Redesigning a nanobody against a Sporomusa response regulatory domain

The target is a response regulatory domain-containing protein from Sporomusa, possibly one domain of it: MNILLVDDDAGSLLGMKFAIEMMGYTCDDCLSPLEAIEKYFPERHDVAVIDYQMPGLNGFEVLQKMRIKNPALKAIIISGCINIKAETEGQPYILLKKPLGDDFFQALKEIEISSMQAGTTLRENVE

The starting nanobody, numbered sequentially along the chain, is: QVQLQESGGGLVQAGGSLRLSCAASGNELRIFGGGWYRQAPGKERELVAGIISDGFTNYADSVKGRFTISRDNAKNTVYLQMNSLKPEDTAVYYCAVLAYYLGTSGSMKPYWGQGTQVTVSS

Predicted complex (target, then binder):
């Protein structure tokens, strides 16, 4: 699983990169919204992890631009505040509050597990 | 201040075993994961093994089946049991822990040990 990390704080990126590597995943990192939009490649990146508060574009706006290329892009939004207003047009995302901890590992595992189960149509009973 | 104390390195003959230990200490430290990296002369540092807080483990392909990472949460210590050692395992081994230090701005950060030499002779 390859993850695109987006955060304007280099220290936060370093911590997340270590967490991802320890789990055996790979990632690319970006220090800005513009870099993220330019680097995002649907065939390479399975998941986006995006800090909410960045100069220029917030994390939801970055996610919206990425989802033009891949409407099914799975995403984690990271915020210091939970009461942020999301305009994602009903598309799902995971919201994690800073400081990150075990919830970051769990969110990545849940995304990986759901991606592996996506091909199991014979057991498709909702609700 | 976080301090990592590595031990257990040394010289061993091929086929032998070593156990590395990495004890983390520091006031109000919460550890979310640990790992061992290695760097051979002229090569880039590579992840050997990682373990996160729920016991999930990850290994480099070159060491699978030979090395075992574990942790003792009560002692804030990460271990690497290295069996069936080969000359290509010769490297400086670095402990890394991913920790949240209470009183910081709320980001997990990597902390590194100073490294311990492992030399496997044929």
């Amino acid at each position: 699983m390859n993850i695109l990390l987006v955060d304007d704080d280099a220290g936060s990126l370093l911590g997340m990169k270590f967490a991802i590597e320890m789990m055996g995943y790979t990632c690319d990192d970006c220090l800005s919204p513009l870099e993220a939009i330019e680097k995002y490649f649907p065939e390479r990146h399975d998941v986006a992890v995006i800090d909410y508060q960045m100069p220029g574009l917030n994390g939801f706006e970055v996610l919206q631009k990425m989802r033009i290329k891949n409407p099914a892009l799975k995403a984690i939004i990271i915020s210091g505040c939970i009461n942020i207003k999301a305009e994602t047009e009903g598309q799902p995302y995971i919201l994690l509050k800073k400081p990150l901890g075990d919830d970051f590992f769990q969110a990545l595992k849940e995304i990986e597990i759901s991606s592996m189960q996506a091909g199991t149509t014979l057991r498709e009973n909702v609700e | 201040q976080v301090q990592l104390q590595e031990s257990g390195g040394g010289l061993v003959q091929a086929g032998g075993s070593l156990r590395l230990s990495c004890a983390a200490s520091g006031n109000e430290l919460r550890i979310f994961g640990g790992g061992w990296y290695r760097q051979a002369p002229g090569k880039e540092r590579e992840l050997v093994a990682g373990i996160i807080s729920d016991g999930f483990t990850n290994y480099a392909d070159s060491v699978k089946g030979r090395f075992t990472i574990s942790r003792d949460n009560a002692k804030n210590t990460v271990y690497l049991q290295m069996n069936s050692l080969k000359p290509e395992d010769t490297a400086v081994y670095y402990c890394a822990v991913l920790a949240y230090y209470l009183g910081t701005s709320g980001s997990m950060k990597p902390y590194w040990g100073q490294g311990t030499q492992v030399t496997v002779s044929s």

Every structure and outcome here is a computed prediction, not a measurement.

Round 1 makes Tyr100Phe/Gly106His, both in CDR3, and predicted binding is essentially unchanged. The binder's Tyr100 rests against target Pro99, whereas phenylalanine finds no lasting partner. Position 106 only grazes Pro99 as either glycine or histidine. The tyrosine's contact therefore seems dispensable, and the starting design remains the incumbent.

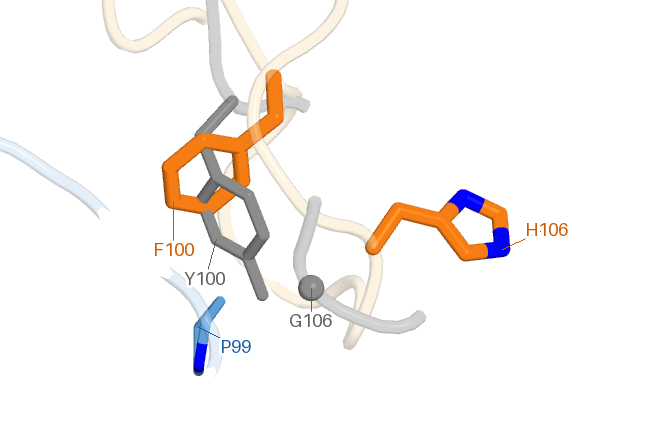
Gly106His and Tyr100Phe near target Pro99, with old side chains in gray, new ones in orange and target residues in blue. In every panel, a dashed line is a polar contact in that particular model; the text goes by what most predictions agree on, which may be fewer bonds.

Round 2 tries Gly34Leu/Leu98Met, in CDR1 and CDR3, and is predicted to bind worse. Leu98 nestles among target Gly15, Ala19, Met22 and Phe105; methionine gives up all four and touches Phe18 instead. Position 34 stays at the fringe of target Met22. Branched leucine may fill this nonpolar patch better than flexible methionine, though either change could be responsible. Both are dropped.

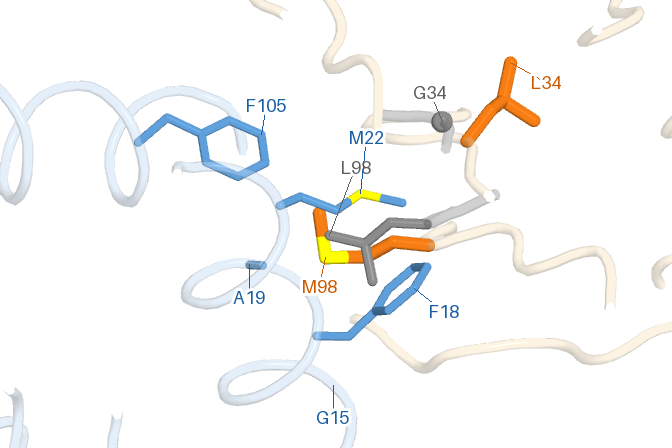
Leu98Met and Gly34Leu with target Gly15, Phe18, Ala19, Met22 and Phe105.

In round 3, Gly33Arg/Phe56Lys, in CDR1 and CDR2, is predicted to be strongly deleterious. In the incumbent, Gly33 lies just within reach of target Met22, and Phe56 leans on target Met23 and Lys109. The variant cannot be placed reliably, so its contacts are unknown. Arginine may be too large for its site, and lysine would bring a positive charge beside Lys109.

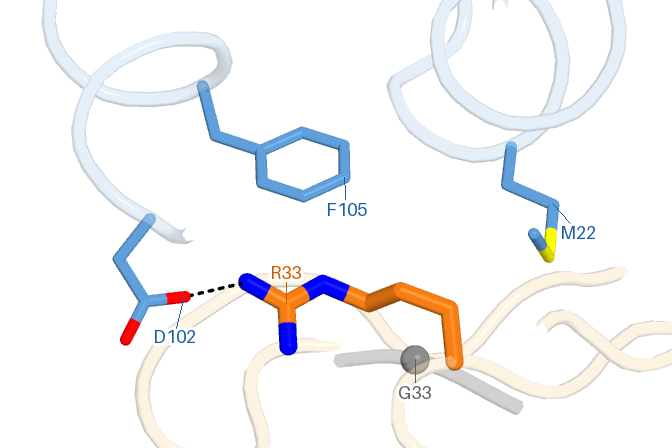
Gly33Arg with target Met22, Asp102 and Phe105.

With Phe56Leu/Pro110Ala, in CDR2 and CDR3, round 4 sees the modelled interface deteriorate. Leu56 keeps target Met23 but loses Lys109, and Ala110 keeps target Phe18 but loses Leu14. The salt bridges from binder Arg30 to target Asp102 and from binder Asp54 to Lys109 also disappear. Two smaller side chains plausibly loosen the fit, and neither is kept.

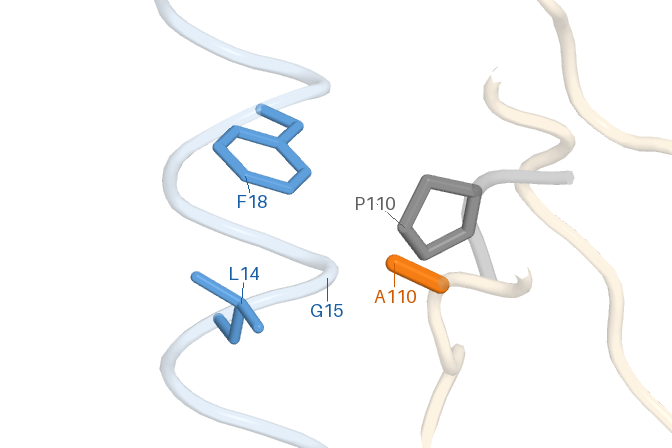
Pro110Ala with target Leu14, Gly15 and Phe18.

Round 5 makes Phe56Ile alone, which is predicted to be neutral. Isoleucine preserves the contacts with both target Met23 and Lys109. A few nonpolar contacts appear elsewhere, while the binder's Asp54 loses its salt bridge. An aromatic ring is apparently unnecessary here, but with no clear gain the incumbent keeps Phe56.

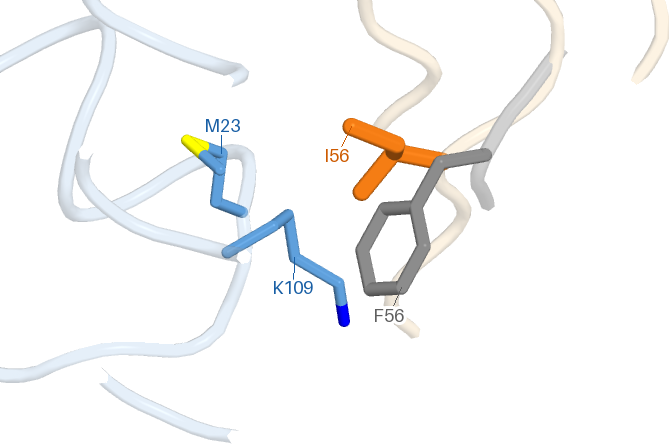
Phe56Ile with target Met23 and Lys109.

Round 6 introduces Arg30Asn/Ser53Ala, in CDR1 and CDR2, and predicted binding is reduced. Both original residues engage target Asp102, Arg30 through a salt bridge and Ser53 through a hydrogen bond. Asparagine lacks the charge and makes no stable contact, while alanine lacks the hydroxyl and merely brushes Asp102. Depriving that carboxylate of its partners probably explains the loss, so the incumbent stands.

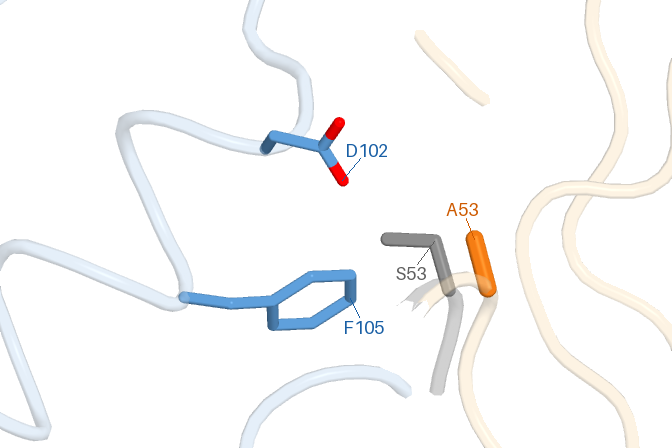
Ser53Ala with target Asp102 and Phe105.

Round 7 brings Phe32Ala/Met108Pro, in CDR1 and CDR3, and the variant is predicted to bind much worse. Phe32 covers target Gly101 and Phe105, whereas alanine hardly reaches Phe105. Proline retains the methionine's contact with target Leu100. Elsewhere, binder Arg30 loses its salt bridge and binder Leu98 parts from Phe105. Removing the ring may leave a gap, and proline may distort the loop; the two effects cannot be separated.

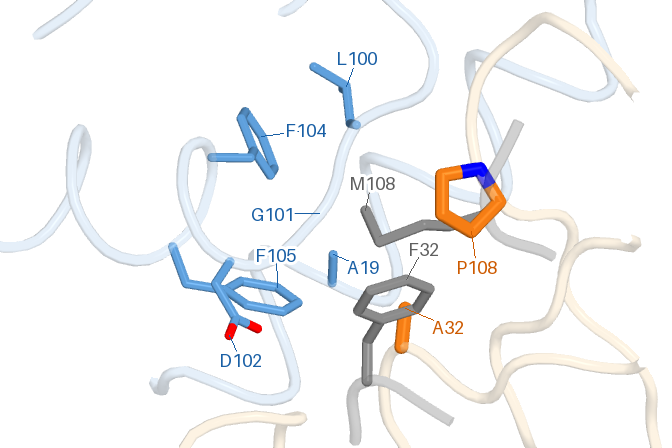
Met108Pro and Phe32Ala with target Ala19, Leu100, Gly101, Asp102, Phe104 and Phe105.

For Ile52Leu/Tyr100Leu, the CDR2 and CDR3 changes of round 8, predicted binding stays about level. Leu52 retains target Met23 and Phe105 and adds Met22, while the new leucine at 100 meets target Pro99 as the tyrosine does. Nonpolar side chains seem to substitute adequately at both sites, but neither change is adopted.

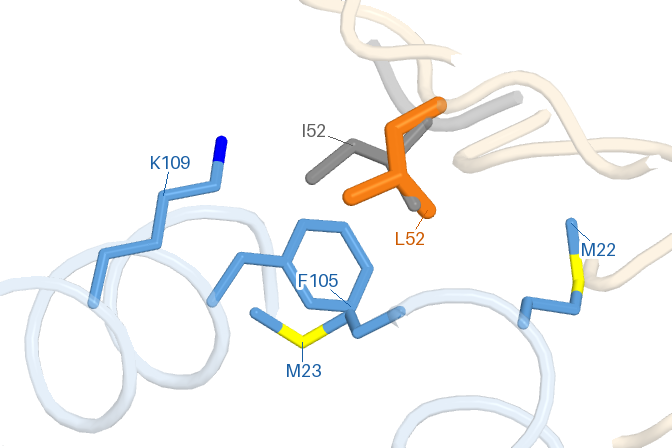
Ile52Leu with target Met22, Met23, Phe105 and Lys109.

Round 9 tests Asn58Asp/Pro110Ile, in CDR2 and CDR3, and predicted binding is sharply reduced. Asn58 ordinarily lies against target Met23 and Gly24, and Pro110 against target Leu14 and Phe18. No trustworthy arrangement emerges for the variant. Aspartate puts a negative charge near target Glu21, and isoleucine removes proline's backbone constraint; either could be costly.

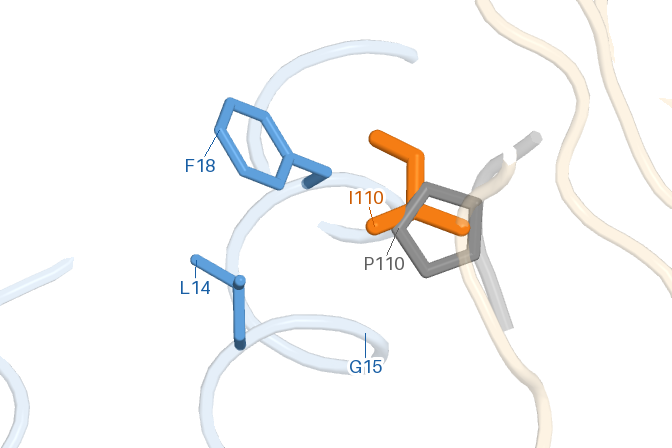
Pro110Ile with target Leu14, Gly15 and Phe18.

In round 10, Gly35Arg/Ser53Leu, in CDR1 and CDR2, makes the modelled interface deteriorate severely. The variant has no dependable position on the target. Gly35 sits near target Met22, where a long, charged side chain may not fit, and leucine cannot reproduce the hydrogen bond from Ser53 to target Asp102. The pair is discarded.

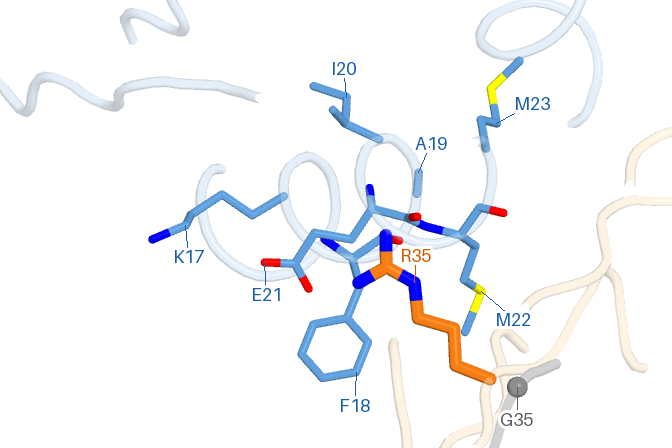
Gly35Arg, with the variant laid onto the earlier design's pose, beside target residues Lys17 to Met23.

Round 11 makes the single change Asn58Leu, which is predicted to be highly deleterious. Asparagine adjoins target Met23 and Gly24, but with leucine the complex is too uncertain to interpret. Because the two side chains are similar in size, the result suggests that the polar amide or its flat shape matters. Asn58 stays.

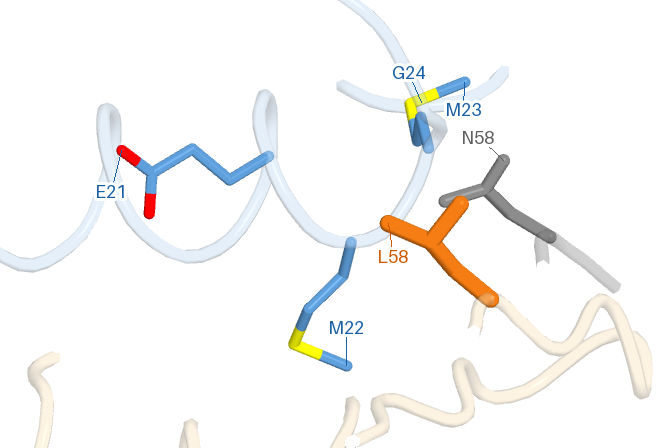
Asn58Leu with target Glu21, Met22, Met23 and Gly24.

Round 12 combines Gly50Leu/Pro110Trp, in CDR2 and CDR3, and is predicted to bind far worse. Gly50 skims target Met22, and Pro110 fits against target Leu14 and Phe18. Both replacements add considerable bulk, and no convincing complex forms. Crowding is a reasonable guess, although it cannot be assigned to one site.

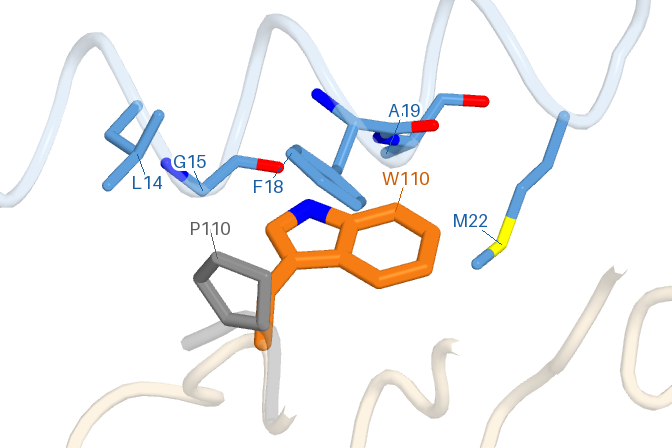
Pro110Trp, with the variant laid onto the earlier design's pose, beside target Leu14, Gly15, Phe18, Ala19 and Met22.

Round 13 tries Gly35Trp by itself, and predicted binding is greatly reduced. The glycine's light contact with target Met22 gives way to a binder that cannot be positioned with any certainty. Together with the arginine variant, this suggests that Gly35 helps by leaving room for the target helix. The incumbent is still the starting design.

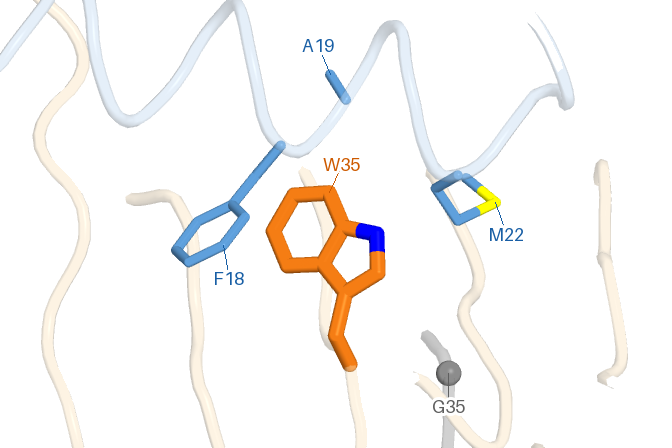
Gly35Trp with target Phe18, Ala19 and Met22.

With Gly34Ser/Met108Phe in round 14, the modelled interface improves. Met108 engages only target Leu100, whereas phenylalanine also reaches Gly15, Ala19, Gly101 and Phe104. Ser34, like the glycine, has only a glancing contact with target Met22. Elsewhere some contacts shift, with binder Phe56 leaving target Lys109. The broad ring probably helps by filling a nonpolar hollow, though neither change is tested alone. Both pass into the new incumbent.

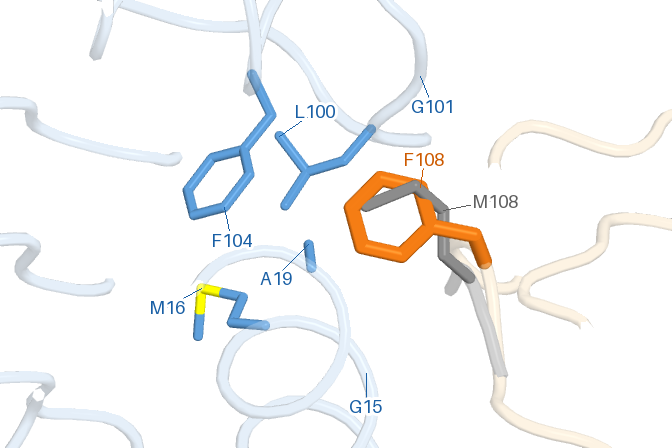
Met108Phe with target Gly15, Met16, Ala19, Leu100, Gly101 and Phe104.

Round 15 applies Asn58Arg, and the variant is predicted to bind worse. In this incumbent, Asn58 hydrogen-bonds to the backbone of target Glu21. Arginine bonds to the Met23 backbone instead, keeps touching Met23 and Gly24, and adds a salt bridge to target Glu112. However, hydrogen bonds from binder Tyr37 to Glu21 and from binder Ser107 to the target's Leu100 backbone vanish. The new bridge apparently fails to repay that disturbance, so asparagine is retained.

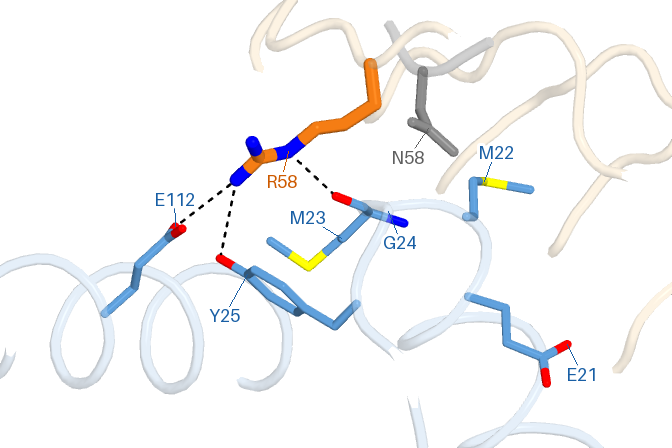
Asn58Arg with target Glu21, Met22, Met23, Gly24, Tyr25 and Glu112.

Round 16 pairs Gly33Asp/Ser53Ala, in CDR1 and CDR2, and predicted binding is heavily reduced. Where glycine scarcely meets the target, aspartate presses against its Met22 and Phe105, likely poor company for a charge. Alanine again forfeits the hydrogen bond to target Asp102, and binder Ile52 and Phe56 lose target Phe105 and Met23, respectively. Both changes could contribute, and neither is kept.

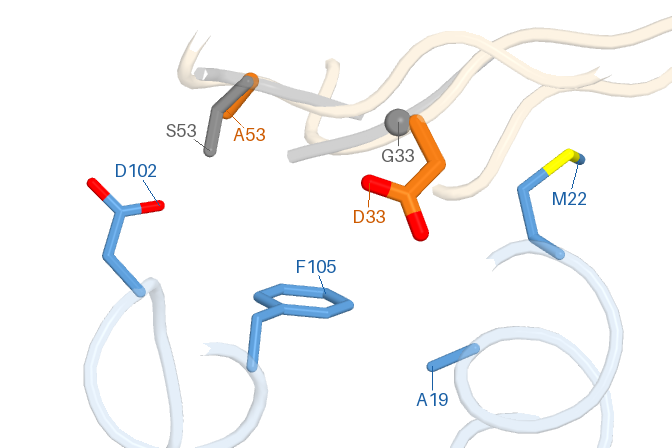
Gly33Asp and Ser53Ala with target Ala19, Met22, Asp102 and Phe105.

In round 17, Tyr100Arg is predicted to be beneficial. In the incumbent, this CDR3 tyrosine has no persistent target contact. Arginine lies along target Pro99 and hydrogen-bonds to the backbone of target Leu100. Binder Phe108 gains target Met16, although binder Phe32 loses target Asp102 and Phe105. Since the variants carrying phenylalanine or leucine here show no gain, the long reach to a backbone hydrogen bond is a plausible cause. The change is kept.

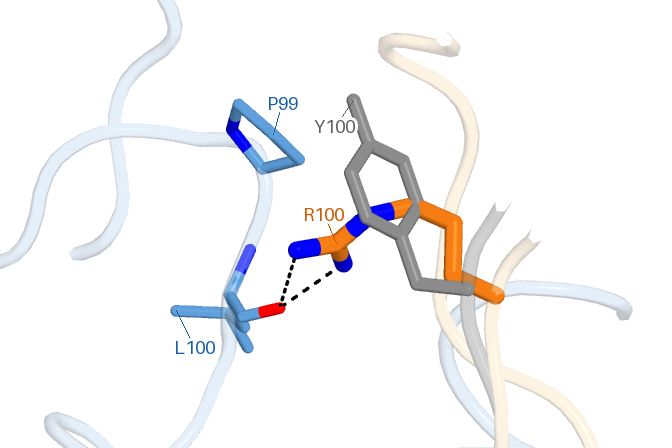
Tyr100Arg with target Pro99 and Leu100.

The best design overall carries Gly34Ser/Tyr100Arg/Met108Phe. It is predicted to bind far better than the starting nanobody, and its interface is modelled with confidence. Its sequence is: QVQLQESGGGLVQAGGSLRLSCAASGNELRIFGSGWYRQAPGKERELVAGIISDGFTNYADSVKGRFTISRDNAKNTVYLQMNSLKPEDTAVYYCAVLARYLGTSGSFKPYWGQGTQVTVSS

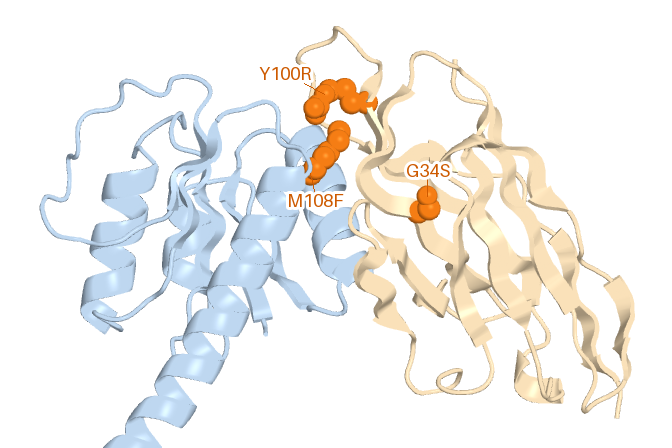
The whole final complex, with the target in pale blue, the binder in pale orange and side chains that differ from the start as orange spheres.

The predictions favor a nonpolar core over the target's helices and adjoining loop. The binder's Phe108 supplies a broad ring among target Gly15, Met16, Leu100, Gly101 and Phe104, and its Leu98 covers target Gly15, Ala19 and Met22. Binder Pro110 and the framework residues Tyr37 and Trp112 surround target Phe18, while binder Phe32 meets target Gly101. Positions 52 and 56, facing target Phe105, Met23 and Lys109, appear to suit sizeable hydrophobic side chains, with some freedom of shape.

Around this core, the predictions favor well-placed polar partners: binder Arg30 and Ser53 for target Asp102, Asp54 for target Lys109, Tyr37 for target Glu21, Ser107 for target Ser12, and Arg100 for the target's Leu100 backbone. Asparagine fares best among the residues tried at 58.

They disfavor bulk at binder Gly35 and, less certainly because the changes come in pairs, charge at Gly33, bulk at Gly50, and replacement of Phe32, Ser53, Leu98 or Pro110. Near target Met22, leaving space appears to matter as much as making contact.